Interviewer: A lone tyrosine stands out in this site, on helices crowded with arginines and glutamates. It belongs to a HEPN domain-containing protein from Chloroflexota, and the binder is a nanobody.

The target sequence: MQQSALEQMAAGDIRDAAEKAWCAAKRATDALLFARTGEEPHRSSETGAGLRELASREPGARSLRARYYERQGTLHGECFYIGLCEPVEETEALIRETADYIEGARLLAGA

The starting nanobody: DVQLVESGGGLVQPGGSLRLSCAYSGSIGRRGLMDWYRQAPGKERELVAGILIGRFYRADSTNYADSVKGRFTISRDSAKNTVYLQMNSLKPEDTAVYYCNAVLYSGSKSYDYWGQGTQVTVSS

Predicted complex (target, then binder):
Amino acid sequence: MQQSALEQMAAGDIRDAAEKAWCAAKRATDALLFARTGEEPHRSSETGAGLRELASREPGARSLRARYYERQGTLHGECFYIGLCEPVEETEALIRETADYIEGARLLAGA
Amino acid sequence: DVQLVESGGGLVQPGGSLRLSCAYSGSIGRRGLMDWYRQAPGKERELVAGILIGRFYRADSTNYADSVKGRFTISRDSAKNTVYLQMNSLKPEDTAVYYCNAVLYSGSKSYDYWGQGTQVTVSS
Repeated sequence: MQQSALEQMAAGDIRDAAEKAWCAAKRATDALLFARTGEEPHRSSETGAGLRELASREPGARSLRARYYERQGTLHGECFYIGLCEPVEETEALIRETADYIEGARLLAGA
Repeated sequence: DVQLVESGGGLVQPGGSLRLSCAYSGSIGRRGLMDWYRQAPGKERELVAGILIGRFYRADSTNYADSVKGRFTISRDSAKNTVYLQMNSLKPEDTAVYYCNAVLYSGSKSYDYWGQGTQVTVSS
């Protein structure tokens, strides 16, 4: 999903790119939570609750939680769902930075 | 550098209210997550409420632990550089030291700041 997001952004389809980057971040987060709890979240509210619990105990998870909510609001909610993607440069930066998010989630899962 | 100073704690009866303040210095205001945590004696620290500072013209967004949802409200006054936690319908289980936390981030780098804590005691 993250590679597809980069391809769509290069093609100028920022709404689809934003949603694919969000989905990639969410899948990485759910995998982290599965690694830590043995259960994969089924709903967005469960993902948020799991991150909240992890952030209480894990310093690295506090940063990840902030970046998760930022993507949920900006990429999924505003850009994809509403069509409000401005400033475009900042939305594109969030999409590109999602690779770093995914790596951070992977490292926390494997730590 | 960022400093966080909590205030507003105290002793209150069950059912009462308190408003905690977290005054911050430095450049928090554009990109960060500010949280309230609490820790009771002998228990693990838990996150109770968070506010993600809205970037550009976007509104702040808030989130709450289930145990405080509907009773606690987090808010920010950017002109005063202060985050508030309004705590209503307080219960003995809310007794804890409450800490303000700020996470500032850029890309994958982040910086984590804590206040000193303020005691809240809910007791008859």

How does the nanobody meet that tyrosine?

Designer: Its Leu52 and Asn63 rest against it, at target position 69. Nearby, binder Asp35 and Asp112 pair with target Arg65 and Arg62, while binder Arg31 pairs with target Glu70 and Glu97. Numbering is sequential along each chain, not an antibody scheme. All structures and binding changes here are computed predictions, with nothing measured at the bench. Each trial adds nanobody substitutions to the baseline, the best design so far.

Interviewer: What does R58K/D112E do to the starting design?

Designer: Predicted affinity decreases. In CDR2, Lys58 forms a salt bridge with target Glu78 but lacks the arginine's hydrogen bond to the backbone of target Glu86. In CDR3, Glu112 keeps the bridge to target Arg62, while binder Val103 leaves target Ser63. Preserving charge evidently isn't enough, and the baseline stays.

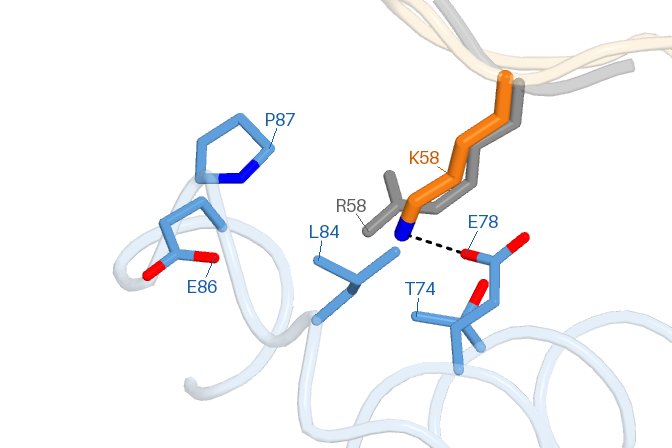
R58K near target Glu78 and Glu86, with the old side chain gray, the new one orange and target residues blue. Each close-up shows one of several predicted models, with close polar atoms joined by dashes; the description keeps to bonds found in a majority of the models.

Interviewer: And L33W/F56Y?

Designer: That variant is expected to be a much weaker binder. In CDR1, Trp33 keeps the leucine's contact with target Ala66 but trades Arg65 for Tyr69, which binder Leu52 stops touching. The bulky ring may crowd its neighbor. Tyr56, in CDR2, loses the phenylalanine's packing against target Pro87 and Glu90.

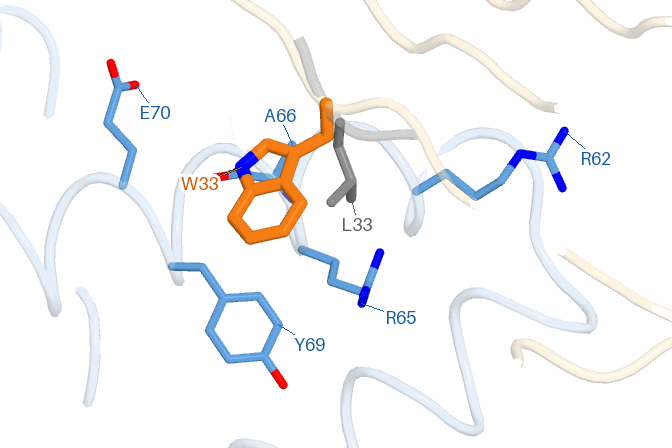
L33W beside target Arg65, Ala66 and Tyr69.

Interviewer: What about D35Q/G107Y?

Designer: Predicted affinity is far lower, with no reliable placement of the nanobody. Glutamine removes the CDR1 charge that paired with target Arg65. Tyrosine replaces a CDR3 glycine whose backbone hydrogen-bonded to target Arg67, possibly restricting the loop. Either could be responsible.

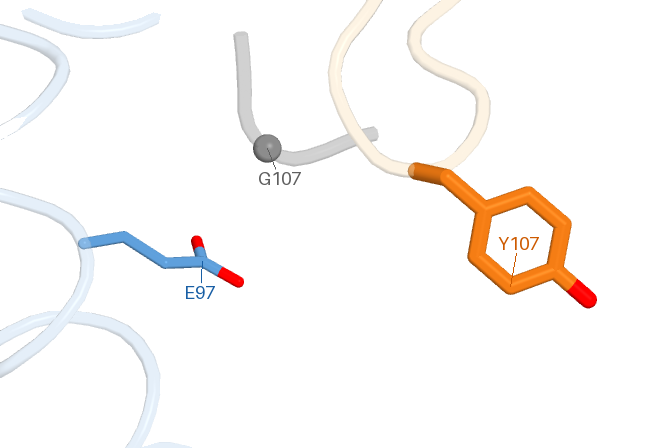
G107Y near target Glu97, with the variant laid onto the earlier pose.

Interviewer: How does L33Y/D35R fare?

Designer: It is predicted to impair binding severely, and the docking is again uncertain. Leu33 and Asp35 both contacted target Arg65 in the baseline, so a larger ring and a reversed charge would plausibly bring crowding and repulsion.

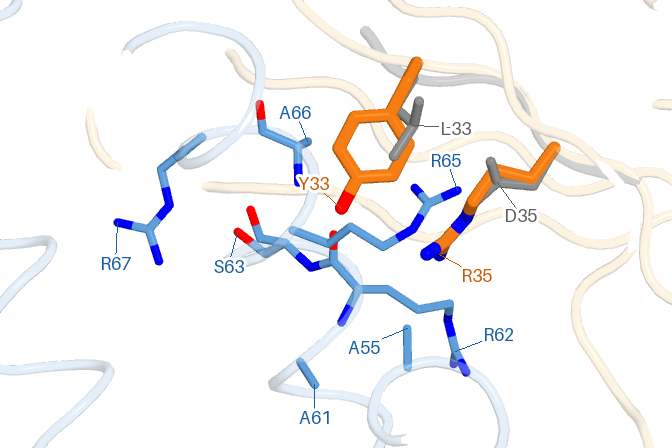
L33Y/D35R laid onto the earlier pose, near target Arg62, Arg65 and Ala66.

Interviewer: What happens with L33I/R58L?

Designer: Predicted affinity increases, and this becomes the baseline. Ile33 keeps target Ala66 but releases Arg65. Leu58 gives up the bond to target Glu86 and packs against Ile82, and the backbones of binder residues 57 and 58 now hydrogen-bond to target Glu78. Binder Arg55 loses its salt bridges, so the rearranged CDR2 may more than compensate, though I can't separate the substitutions.

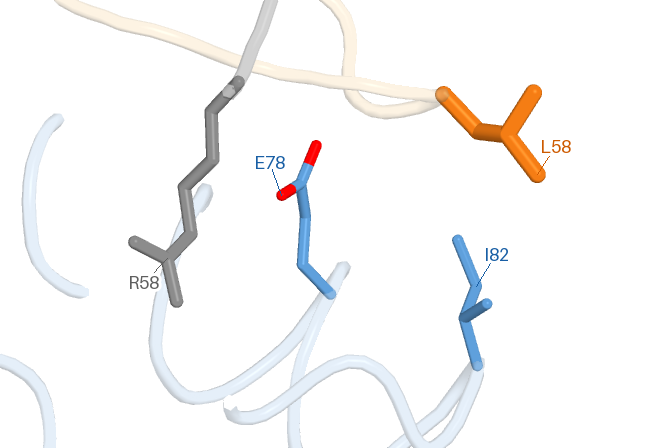
R58L beside target Glu78 and Ile82, with the old binder laid onto the new pose.

Interviewer: From there, D35V/N101R?

Designer: Predicted affinity falls sharply, and no trustworthy pose emerges. Valine cannot replace the aspartate's salt bridge to target Arg65. Asn101, in CDR3, only grazed target Arg62, and arginine there could repel it. Both substitutions make the binder more positive opposite a positive patch.

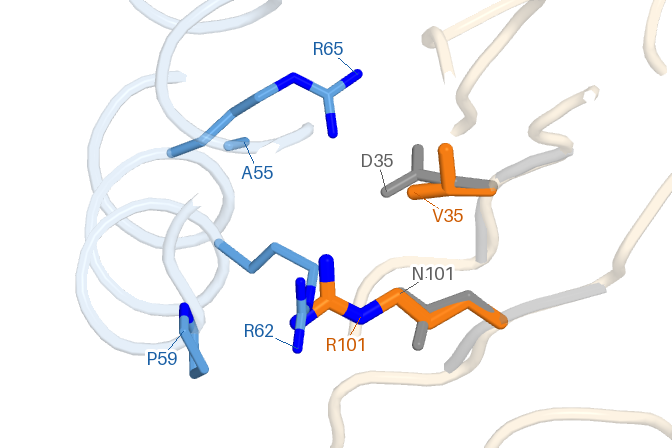
D35V/N101R laid onto the earlier pose, near target Arg62 and Arg65.

Interviewer: And L58Y/Y105G?

Designer: A much weaker binder is expected. In CDR3, Tyr105 hydrogen-bonded to target Ser63 and covered Ala66 and Arg67, whereas glycine hardly reaches that helix. Tyr58 loses the leucine's contacts and only brushes target Tyr81. The pose shifts, moving binder Arg31 from target Glu70 and Glu97 to Thr74 and Glu78.

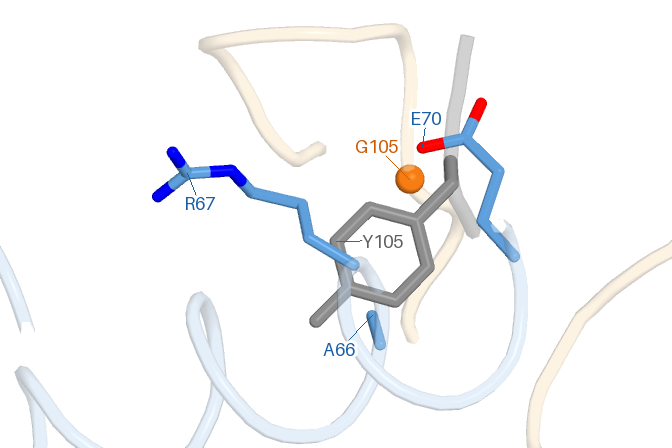
Y105G near target Ala66, Arg67 and Glu70, with the old binder laid onto the new pose.

Interviewer: What about R55Y/Y105F?

Designer: The pair is predicted to impair binding. Tyr55, in CDR2, gains contacts with target Gly73, Thr74 and Glu78, where arginine did little. But Phe105 lacks the hydroxyl and no longer hydrogen-bonds to target Ser63. The pose moves, and binder Arg30 and Arg31 lose their salt bridges, which may outweigh the new packing.

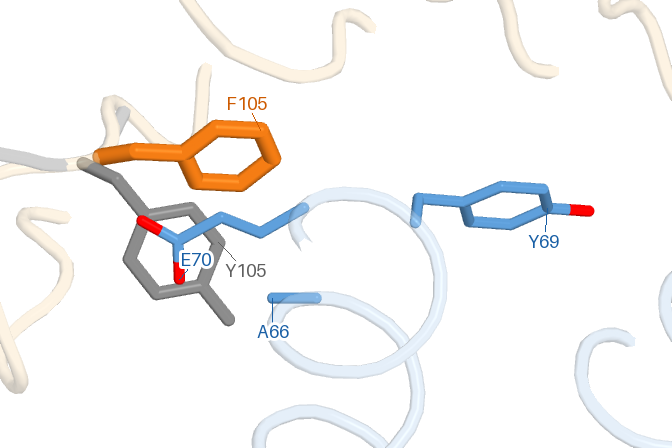
Y105F near target Ala66, Tyr69 and Glu70, with the old binder laid onto the new pose.

Interviewer: How does I33F/F56G compare?

Designer: Its predicted affinity is much lower. Phe33 adds target Arg65 and Tyr69 to the Ala66 contact, but binder Asn63 comes off Tyr69. Gly56 loses the ring that now lies against target Gly73 and Glu78. Every aromatic tried at 33 accompanies a large predicted loss, suggesting limited room, though none is tried alone.

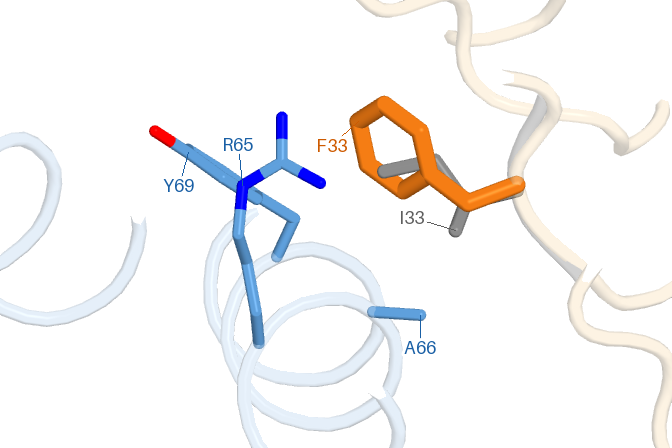
I33F beside target Arg65, Ala66 and Tyr69.

Interviewer: And L58Q/A59V?

Designer: This is expected to be a stronger binder, and it becomes the baseline. Gln58 keeps the leucine's packing on target Ile82 and its backbone bond to Glu78. Val59, also in CDR2, retains the alanine's contacts with target Gly73 and Glu78 and adds Gly77. Glycines leave a helix surface open, which a branched side chain may fill better, but either substitution could supply the gain.

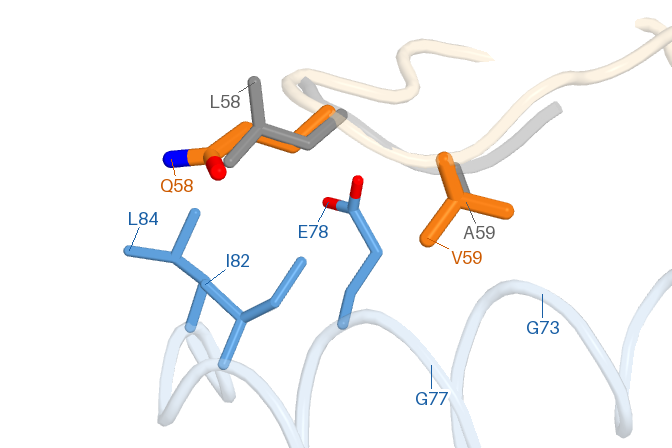
L58Q/A59V against target Gly73, Gly77, Glu78 and Ile82.

Interviewer: What does N101E/D112W do on that baseline?

Designer: It is predicted to impair binding heavily, leaving the pose unresolved. Tryptophan removes the salt bridge from Asp112 to target Arg62 and adds bulk. Glu101 might offer that arginine another partner, but there is no sign of a rescue.

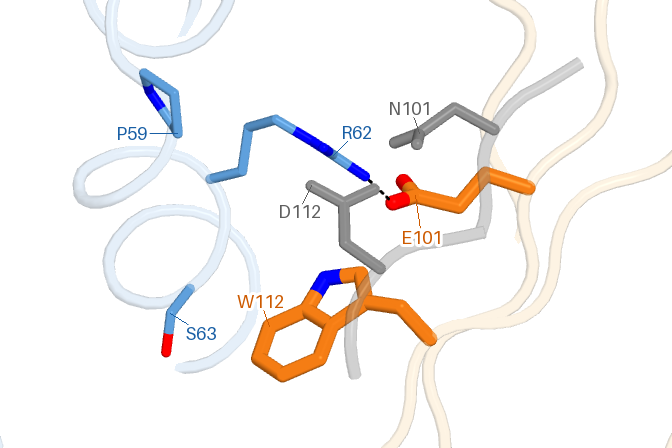
N101E/D112W near target Pro59, Arg62 and Ser63.

Interviewer: Then Y57P/D112S?

Designer: Predicted affinity decreases steeply. Tyr57, in CDR2, lay against target Glu78 and Leu84 and bonded to Glu78 through its backbone. Proline, with neither a ring of that size nor a backbone NH, makes no lasting contact. Ser112 also loses target Arg62, so separate parts of the interface let go.

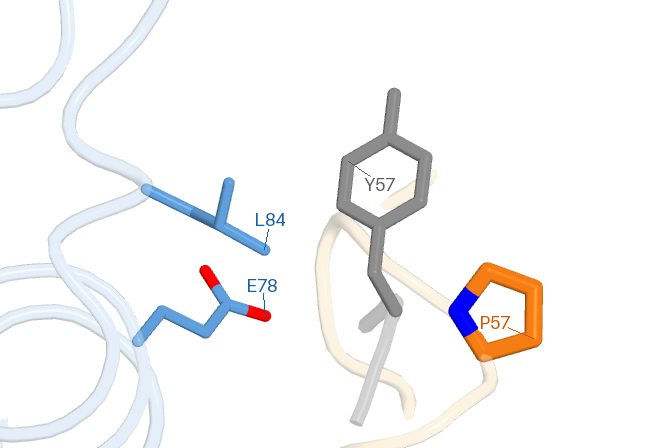
Y57P near target Glu78 and Leu84.

Interviewer: What about L52F/V103I?

Designer: Predicted affinity is far lower. Phe52, in CDR2, keeps target Tyr69 and Glu70 and adds Gly73. Ile103, in CDR3, keeps target Arg62 but trades Ser63 for Ala66. Meanwhile the binder's framework Tyr37 loses target Ala55 and Ser56, so the extra bulk may disturb how the nanobody sits.

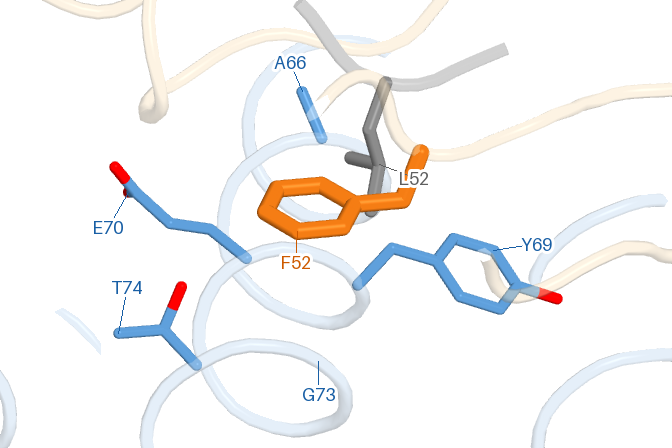
L52F beside target Tyr69, Glu70 and Gly73.

Interviewer: And R30N/R31Y, in CDR1?

Designer: That is expected to be a far weaker binder, with no dependable docking. Arg30 paired with target Glu90, and Arg31 with Glu70 and Glu97. Neutral replacements cannot form those salt bridges, which probably help position the loop.

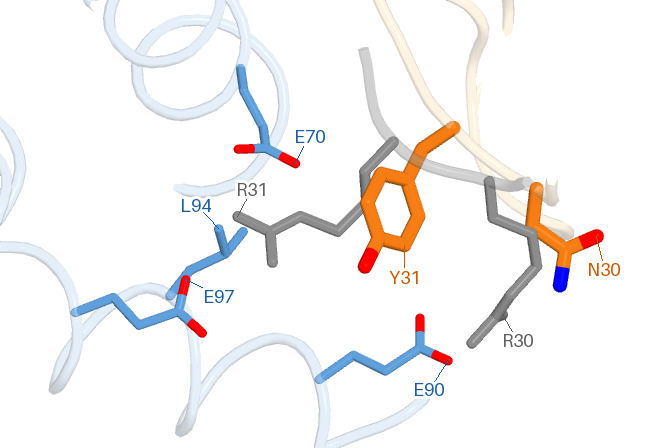
R30N/R31Y laid onto the earlier pose, near target Glu70, Glu90 and Glu97.

Interviewer: How about R30H/R31H at the same positions?

Designer: Predicted affinity drops greatly. His31 hydrogen-bonds to target Glu70 but has no bridge to Glu97, and His30 finds no stable partner. Histidine is shorter than arginine and mostly uncharged at neutral pH. Both trials suggest that this acidic patch favors long, positive side chains.

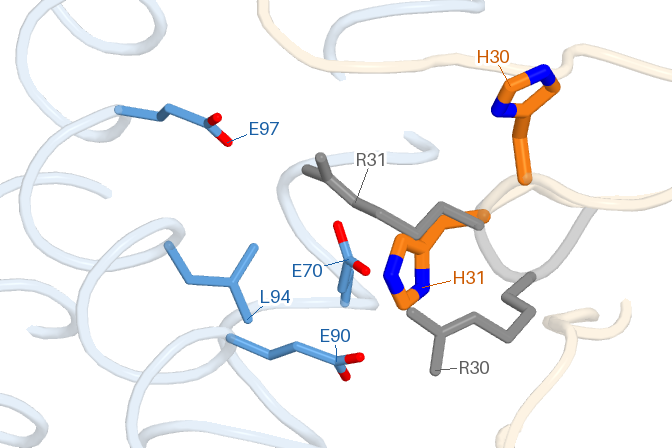
R30H/R31H near target Glu70, Glu90 and Glu97.

Interviewer: What comes of Y57D/Y105D?

Designer: It is predicted to impair binding greatly. Asp57 loses the tyrosine's hold on target Glu78 and Leu84. Asp105 gives up packing on target Ala66 and Arg67 and sits close to Glu70. Swapping broad rings for acids near glutamates probably costs packing and adds repulsion.

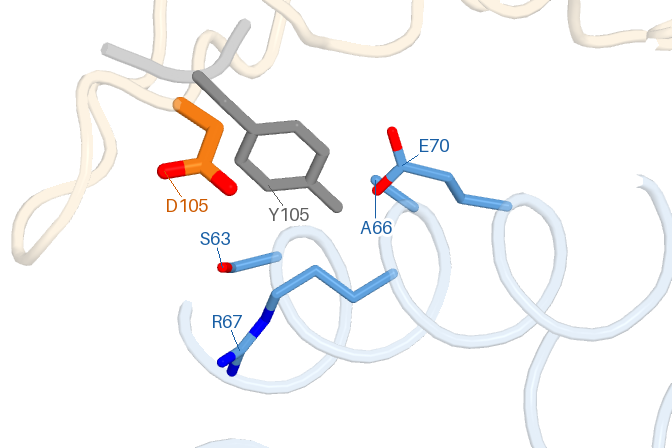
Y105D near target Ser63, Ala66, Arg67 and Glu70.

Interviewer: And G50A/S110P?

Designer: Predicted affinity is much lower. Ala50, in CDR2, just skims target Arg65, as glycine did. Pro110, in CDR3, loses the serine's hydrogen bond to target Ser63. Farther off, binder Tyr57 and Gln58 lose their backbone bonds to target Glu78. Both substitutions restrict the backbone, but the local contacts don't explain so large an effect.

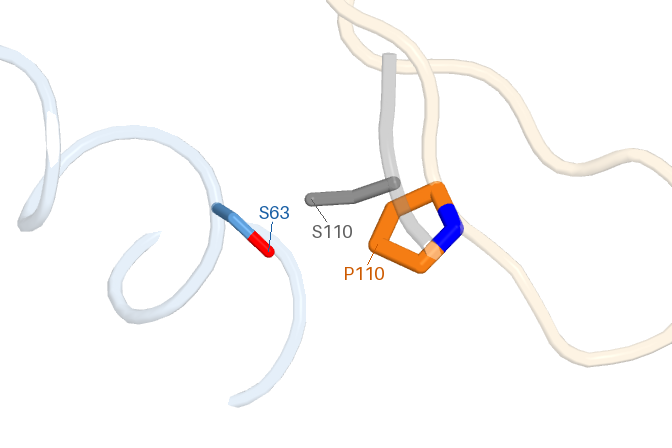
S110P beside target Ser63.

Interviewer: What about R30S/L52F?

Designer: It is expected to bind far more weakly. Ser30 loses the bridge to target Glu90, while Phe52 touches target Tyr69 and Glu70 as leucine did. Binder Tyr37 again leaves target Ala55 and Ser56. That recurrence casts suspicion on the phenylalanine without isolating it.

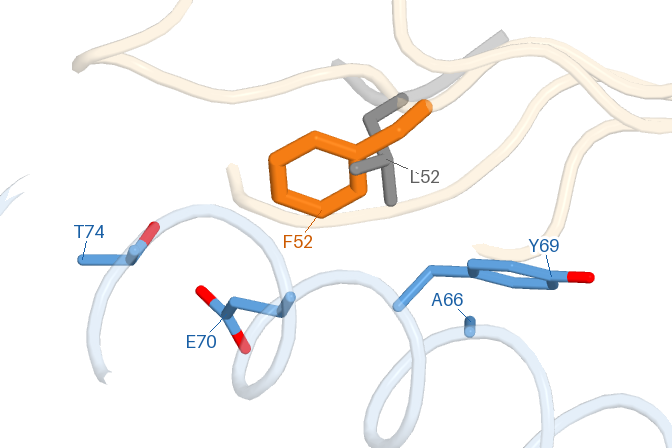
L52F near target Ala66, Tyr69, Glu70 and Thr74.

Interviewer: And F56D/V59A?

Designer: Predicted affinity is essentially unchanged, so the baseline stays. Asp56 loses the ring's contacts with target Gly73 and Glu78. Ala59 keeps target Gly77 and Glu78 but releases Gly73. Binder Tyr57 picks up target Gly73 and Thr74, perhaps compensating. So neither Phe56 nor Val59 looks indispensable, and the earlier losses can't simply be blamed on position 56.

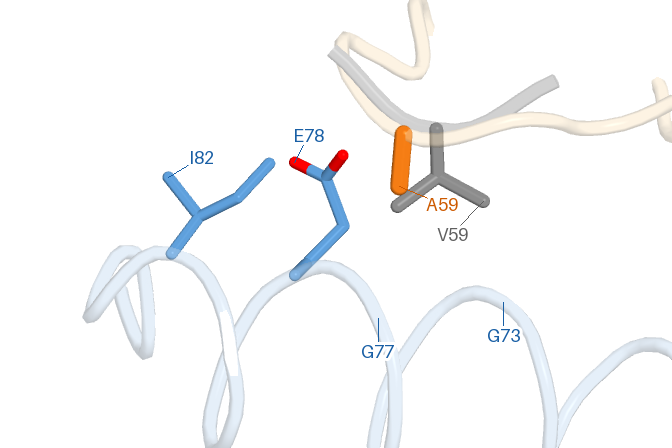
V59A near target Gly73, Gly77, Glu78 and Ile82.

Interviewer: Which design comes out best overall?

Designer: The one carrying L33I/R58Q/A59V. Its predicted affinity is far higher than the starting nanobody's, and its modelled interface is confident.

The final sequence: DVQLVESGGGLVQPGGSLRLSCAYSGSIGRRGIMDWYRQAPGKERELVAGILIGRFYQVDSTNYADSVKGRFTISRDSAKNTVYLQMNSLKPEDTAVYYCNAVLYSGSKSYDYWGQGTQVTVSS

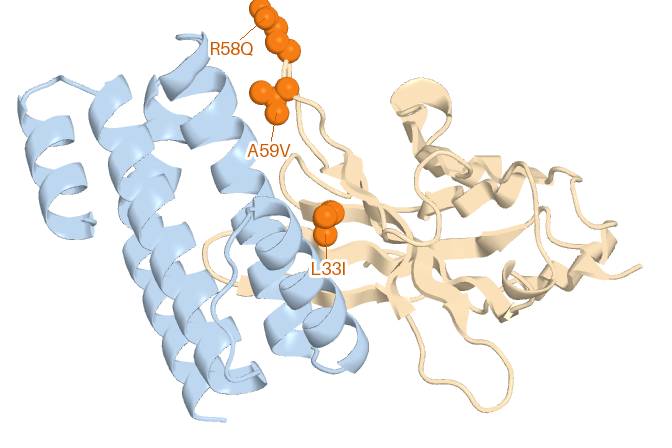
The final complex, with the target pale blue, the binder pale orange and side chains that differ from the start as orange spheres.

Interviewer: So what does this target want from a binder?

Designer: The predictions favor matched charges: aspartates at binder 35 and 112 facing target Arg65 and Arg62, and arginines at 30 and 31 facing target Glu90, Glu70 and Glu97. Between those patches, they favor modest aliphatic side chains, with Ile33 on target Ala66 and Leu52 on target Tyr69, and a tyrosine at 105 that both packs and hydrogen-bonds. In CDR2, they favor Tyr57, glutamine or leucine at 58 against target Ile82, and a small hydrophobic residue at 59, with the backbone bonding to target Glu78. Framework Tyr37, Leu47 and Trp114 also sit in the interface, though no trial varies them.

Since the substitutions come in pairs, these preferences are inferences. The predictions argue against aromatics at 33 or 52, prolines at 57 or 110, replacing the tyrosines at 57 and 105, and removing or reversing the charges that pair with the target's arginines and glutamates.